# Designing a nanobody against a virulence factor domain-containing protein

The target is a bacterial virulence factor domain-containing protein: MAHYQVLYWDDIPTQVKAWDEFDEAKVQLDPVFMERVDARAQKEGKIDSASYLGAFKWSDPQEREGEADDVADELKLELEAKYL

The starting nanobody, numbered sequentially along its chain, is: QVQLQESGGGLVAAGGSLRLSCAASGNISSIIFTGWYRQAPGKERELVASIVRGRYTYYADSVKGRFTISRDNAKNTVYLAMASLKPEDTAVYYCAAISLDDITTNNPNLDDWSYWGQGTQVTVSS

This is the structural model for those sequences.
Amino acid sequence: MAHYQVLYWDDIPTQVKAWDEFDEAKVQLDPVFMERVDARAQKEGKIDSASYLGAFKWSDPQEREGEADDVADELKLELEAKYL
Amino acid sequence: QVQLQESGGGLVAAGGSLRLSCAASGNISSIIFTGWYRQAPGKERELVASIVRGRYTYYADSVKGRFTISRDNAKNTVYLAMASLKPEDTAVYYCAAISLDDITTNNPNLDDWSYWGQGTQVTVSS
């Protein structure tokens, strides 16, 4: 059983962290997601440091069966499949 | 961990130029923000210039048109080119960086996420 959170910039996922009793794992999503962040930030004028960085938010923790590194990799693939 | 090393400070006459360097080492692949801050005696530290994602620049009003921030990706170094320097620019200049991997809390203070260098003195004489 692992716990996980997703880091969003507004509604765009950027990375996943997962942890269990033994380990913690972090994975960054495909670079296109940060490119989308940058495009959205430019369109919305959130390109000063406070606005850009202030839009990052972690989701509430959730649980999933598996080890931390497997759960992080699985979530990365699911998020990429959903939004790519 | 990220380590930052500033260089390029010194004494310069008013109207002169300096270029500060901030070399990053360690786990640098995820750096998304680099900023130059300055603190003059008796004043609070202020953000002078920053670069987000190696692209989006910010300048404080007091330095616009005189200072330029840039990044050399090959050297993992951010520069602050300072021209038309004024005595009011006298301060200790600090480099700070934020990595995507070190965004650990919601609604963060930039200071809480940042790695900081030790600072370099810039003194502008009249």

All structures and outcomes here are computed predictions, and none has been tested experimentally.

## CDR3 beside the target's strands

The first step mutates D to L at position 101, in the binder's CDR3, and the variant is predicted to bind better. The backbone hydrogen bond to target K26 stays, while a hydrogen bond to target Q28 gives way to nonpolar contact. Binder N107 also gains hydrogen bonds to the backbone of target G54 and F56, though some bonds elsewhere are lost. Leucine may help because it costs less to shield from water than a charged aspartate. This becomes the baseline.

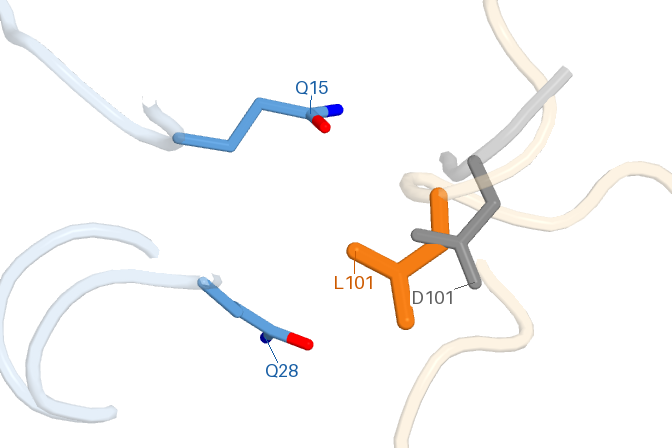
D to L at position 101 near target Q15 and Q28, with the old side chain gray, the new one orange and target residues blue. Only one of the repeated predictions is pictured each time, with dashes for its possible hydrogen bonds; only those that persist from model to model count as bonds in the text.

Next comes P to Y at position 108, also in CDR3, which looks like a large downgrade in silico. The proline rests against target L53 and F56, whereas tyrosine finds no lasting contact, and binder N107 loses its new bonds. Proline restricts the backbone, so it may hold this stretch in shape. The baseline stays.

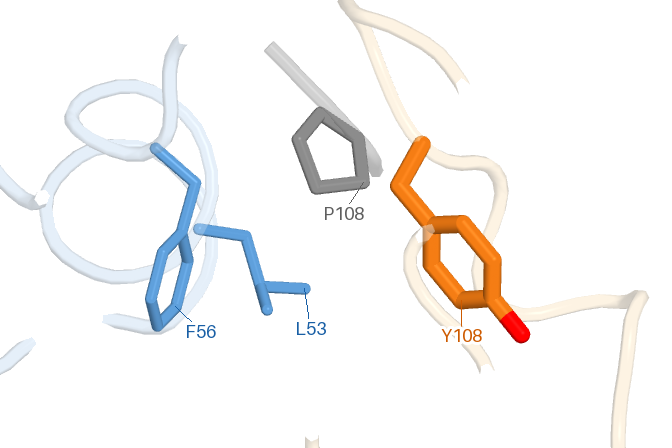
P to Y at position 108, with target L53 and F56.

## The CDR2 tip and the CDR3 turn

Built from the baseline, the variant with R to K at position 53 is the weaker binder in the prediction, and is dropped. In CDR2, the arginine lies against target M34 and forms a salt bridge with target D38. Lysine still touches that aspartate but loses the bridge. Charge alone seems insufficient, perhaps because arginine's broad, flat tip pairs better with a carboxylate.

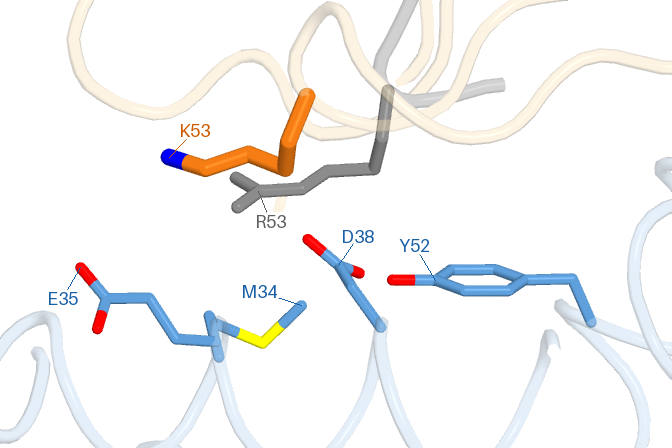
R to K at position 53, with target M34, E35, D38 and Y52.

The next step combines S to L at position 30, Y to L at 56, T to F at 104 and N to E at 107. Computationally, it compares very unfavorably with the baseline. No reliable placement emerges, so the new contacts are unknown. Binder Y56 had bonded to the backbone of target D38, and N107 to that of target G54 and F56, but no single mutation can be blamed.

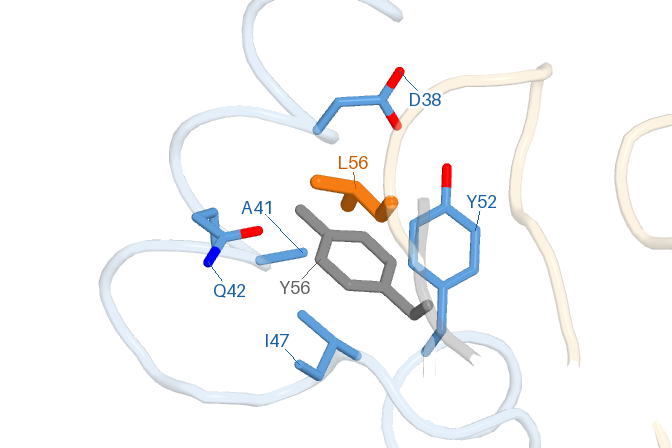
Y to L at position 56, with target D38, Q42, I47 and Y52.

Now take S to Q at position 30, F to L at 33, T to F at 104 and P to Y at 108. I'd call this set a heavy loser for predicted binding. Binder Q30 gains a hydrogen bond to target Q28, and the backbone of F104 bonds to target K17 and W58. Yet binder N107 again loses its bonds, and the tyrosine mutation, already costly alone, could account for the result.

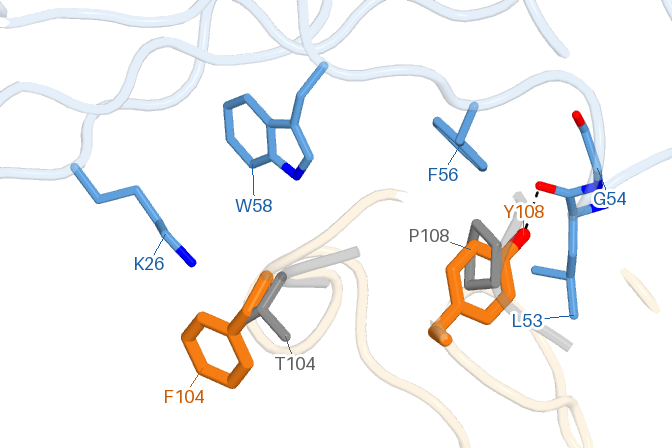
P to Y at position 108 and T to F at 104, with target K26, L53, F56 and W58.

The variant with N to G at position 106 is predicted to bind far worse. This CDR3 asparagine leans on target K57 and hydrogen-bonds to the backbone of target W58, while glycine only grazes target F56. Binder N107's bonds go too, suggesting that the missing side chain and added flexibility unsettle the whole turn.

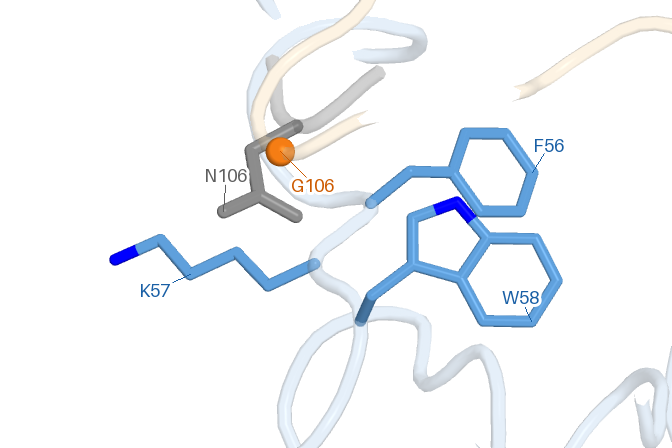
N to G at position 106, with target F56, K57 and W58.

Checked together in silico, R to H at position 53, N to E at 106, N to W at 107 and P to F at 108 look like a severe downgrade. They replace both the arginine that pairs with target D38 and the turn beside target F56. The predicted complex is too uncertain to show which loss matters most.

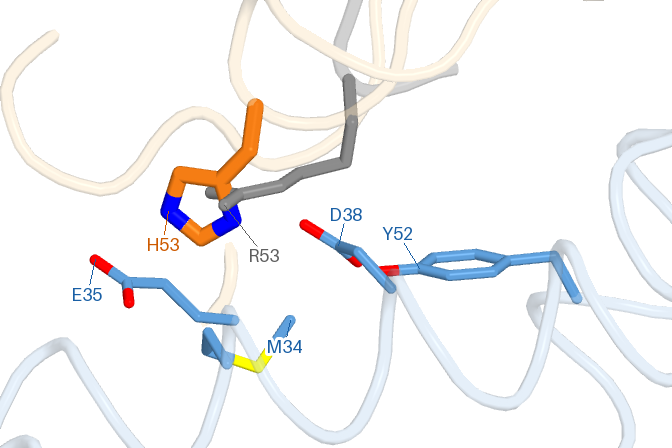
R to H at position 53, with target M34, E35, D38 and Y52.

## The loops facing the target's helices

Still from the same baseline, the next variant carries F to Y at position 33, R to N at 53, Y to N at 56 and L to S at 100. It is predicted to be much the weaker binder. Position 33 loses target L53, and position 53 loses its salt bridge. Binder L100 had nestled among target T14, Q28, M34 and F56, and serine gives up that packing while adding a hydrogen bond to target Q28. The new polar contacts apparently cannot repay the combined losses.

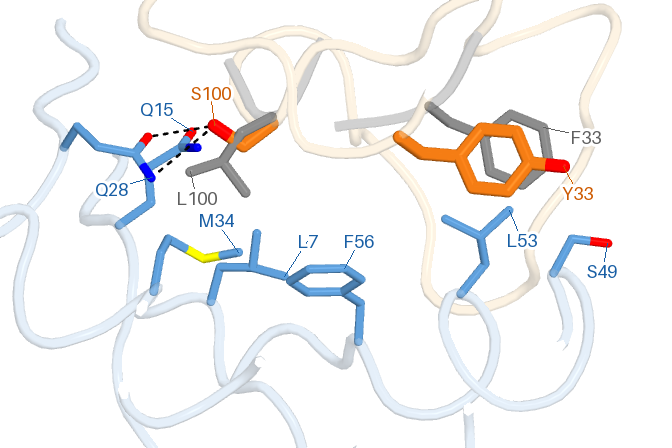
L to S at position 100 and F to Y at 33, with target Q15, Q28, M34, S49, L53 and F56.

Computationally, the binder with only F to L at position 33, in CDR1, compares favorably and becomes the baseline. Both side chains contact target S49 and L53, but now binder V52 reaches target S49 and binder R55 forms a salt bridge with target D38. The smaller, still nonpolar residue may let CDR2 settle closer. This mutation was also in an earlier losing set, which shows how combinations can hide a useful change.

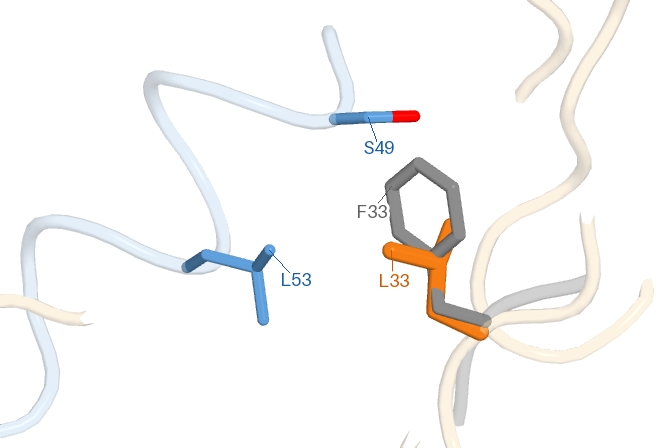
F to L at position 33, with target S49 and L53.

I'd call R to S at position 53 a loser for predicted binding. Serine hydrogen-bonds to target D38 but cannot reach target M34 or Y52, and both this position and binder R55 lose their salt bridges. As with lysine, the site appears to miss arginine's combination of reach, charge and shape.

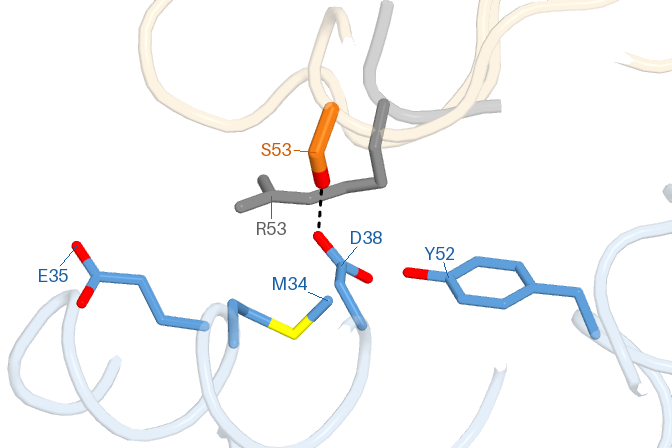
R to S at position 53, with target M34, E35, D38 and Y52.

With P to I at position 108, the variant is expected to bind far worse. Isoleucine keeps contact with target L53 but loses target F56, and binder N107's bonds vanish once more. Since aromatic and aliphatic replacements both fare badly, proline's backbone geometry is probably what counts.

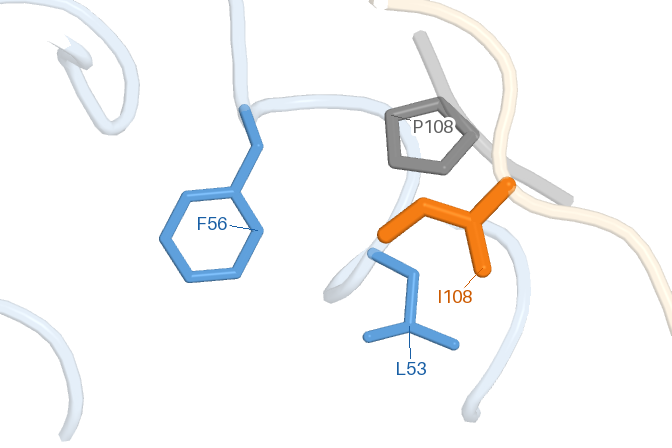
P to I at position 108, with target L53 and F56.

The following step joins S to G at position 50, L to N at 100, L to F at 101 and N to H at 109, and in silico it looks like a major downgrade. Binder F101 spreads over target Q15, K26 and Q28, but G50 loses the hydrogen bond to target S49, and N100 keeps only the backbone bond to target Q15. A polar residue at 100 again accompanies a large loss, though neither case isolates it.

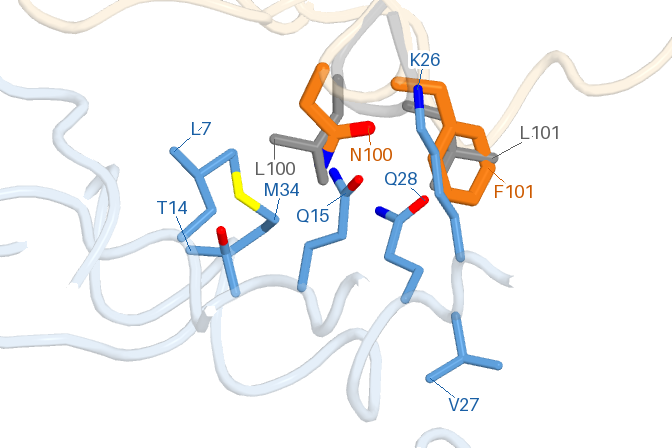
L to N at position 100 and L to F at 101, with target T14, Q15, K26, Q28 and M34.

Made from the baseline, the variant with I to V at position 98 is the weaker predicted binder. This CDR3 isoleucine touches target L53, and valine, one carbon smaller, apparently falls short. Binder R55 also loses its salt bridge to target D38. The baseline is unchanged.

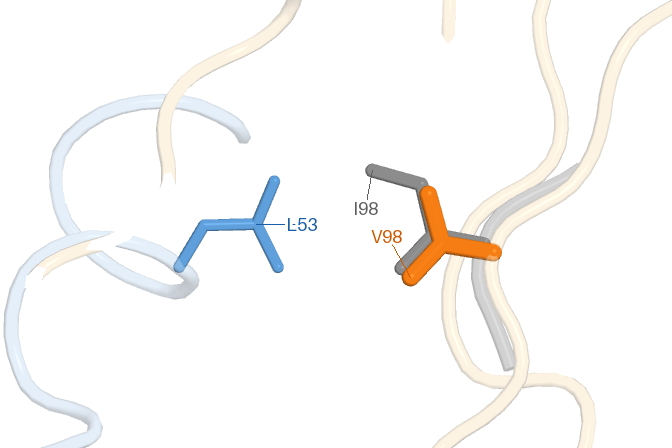
I to V at position 98, with target L53.

## The CDR2 flank and its surroundings

Computationally, a binder carrying V to Y at position 52, L to Q at 101, T to Y at 104 and N to H at 107 fares far worse than the baseline. Binder V52 had sat against target S49 and Y52, where a ring might crowd, and N107 is replaced too. Without a trustworthy model of the complex, the cause stays open.

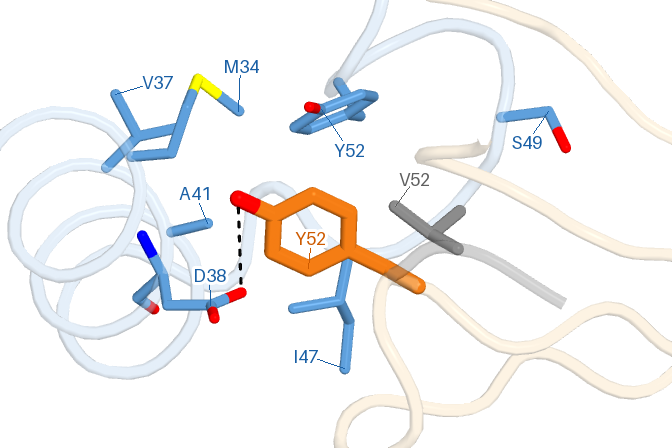
V to Y at position 52, with target D38, I47, S49 and Y52.

I'd call V to I at position 52 a winner for predicted binding, and it becomes the baseline. Isoleucine keeps contact with target Y52, while this position and binder L33 and S50 all lose target S49. The extra carbon may fit the aromatic ring better, but the contacts do not explain the gain.

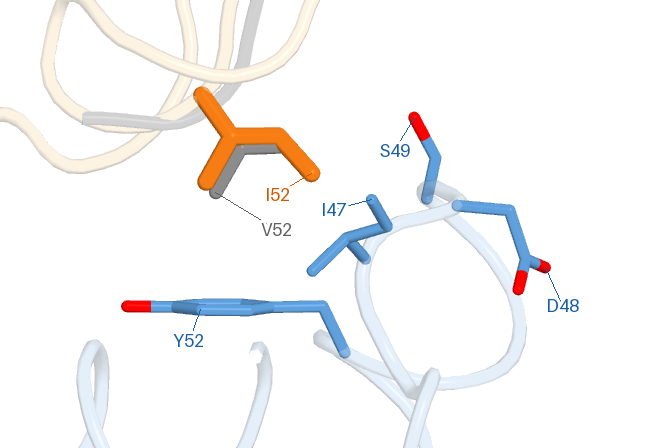
V to I at position 52, with target I47, S49 and Y52.

The variant with I to V at position 32, Y to R at 56, I to L at 103 and N to W at 109 is predicted to bind far worse. Binder V32 only brushes target F56, and R56 loses the tyrosine's hydrogen bonds to target D38 and Q42. Binder L103 still meets target L7 and F56, and W109 gains packing against target S49 and L53, but N107's bonds disappear. The damage may be shared among several mutations.

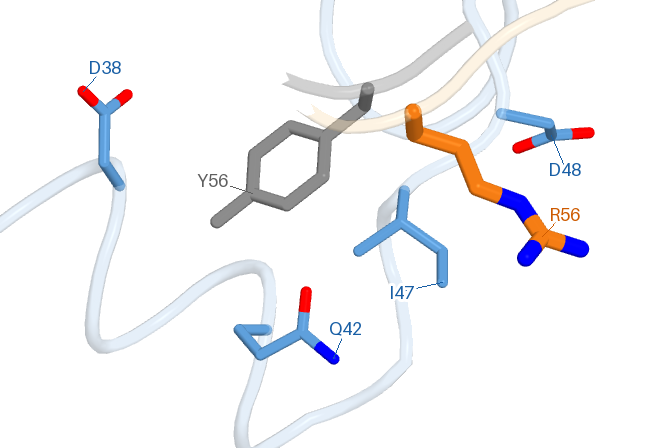
Y to R at position 56, with target D38, Q42 and I47.

Checked in silico, I to T at position 28, T to A at 57, Y to S at 58 and N to G at 109 look like an upgrade, and all are carried forward. None of these binder positions makes firm target contact before or after. However, binder L33 and S50 regain target S49, and I52 reaches target I47. Smaller residues at the rim may let their neighbors seat better, though no single mutation earns the credit.

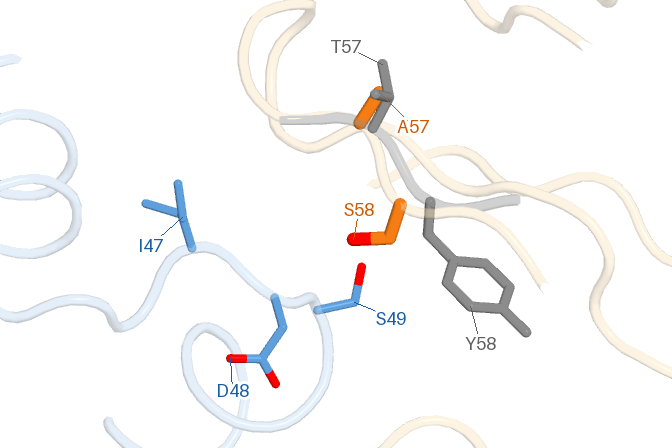
Y to S at position 58 and T to A at 57, with target I47, D48 and S49.

From that baseline comes a variant with S to F at position 50, I to M at 52, R to Q at 55 and T to D at 104. It is modelled as the weaker binder and is dropped. Binder F50 and M52 add packing, and D104 forms a salt bridge with target K26. But Q55 gives up the bridges to target E35 and D38, and binder R53 loses target M34 and E35, which plausibly outweighs the gains.

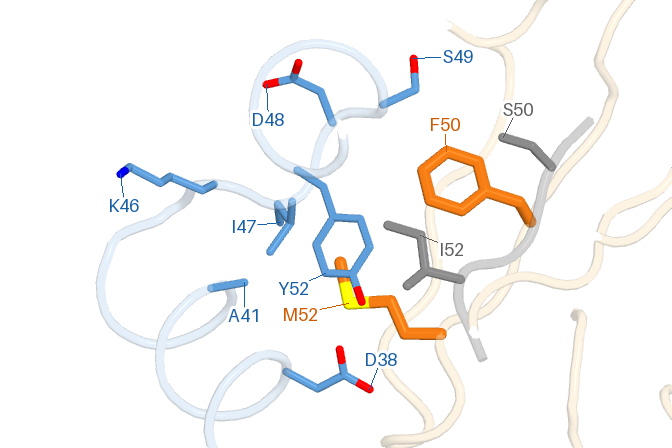
I to M at position 52 and S to F at 50, with target D38, I47, D48, S49 and Y52.

## The interface as a whole

The best design carries T28, L33, I52, A57, S58, L101 and G109. It is predicted to bind far better than the starting nanobody, with a confidently modelled interface.

Its sequence is: QVQLQESGGGLVAAGGSLRLSCAASGNTSSIILTGWYRQAPGKERELVASIIRGRYASYADSVKGRFTISRDNAKNTVYLAMASLKPEDTAVYYCAAISLLDITTNNPGLDDWSYWGQGTQVTVSS

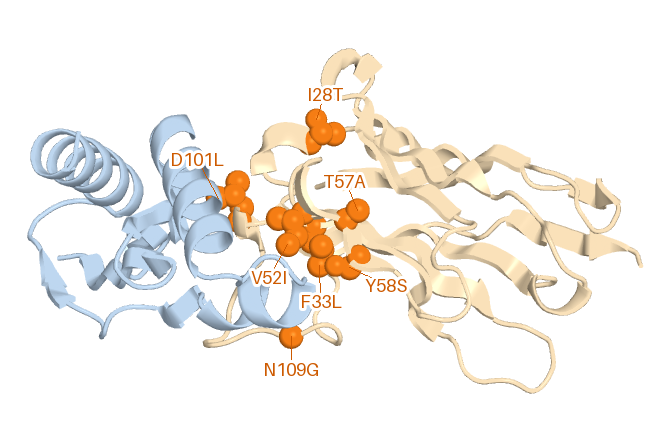
The final complex, with the target pale blue, the binder pale orange and side chains that differ from the start as orange spheres.

The predictions favor arginine at binder position 53 facing the acidic target residues E35 and D38, supported by R55 and by Y56 beside target Q42 and I47. They favor medium-sized aliphatic residues elsewhere: binder L33 and I98 against target L53, I52 against target I47 and Y52, and L101 along the strands. Binder I32, L100 and I103 cover target F56, though they were changed only in combinations.

In CDR3, the predictions favor keeping binder N106, N107 and P108, which bond to the target's backbone between G54 and W58 and cover target L53 and F56. They also favor small residues at the rim, at least as a group. They argue against replacing the proline or R53, removing the side chain at 106, shortening I98, or trading established salt bridges and nonpolar packing for scattered new contacts.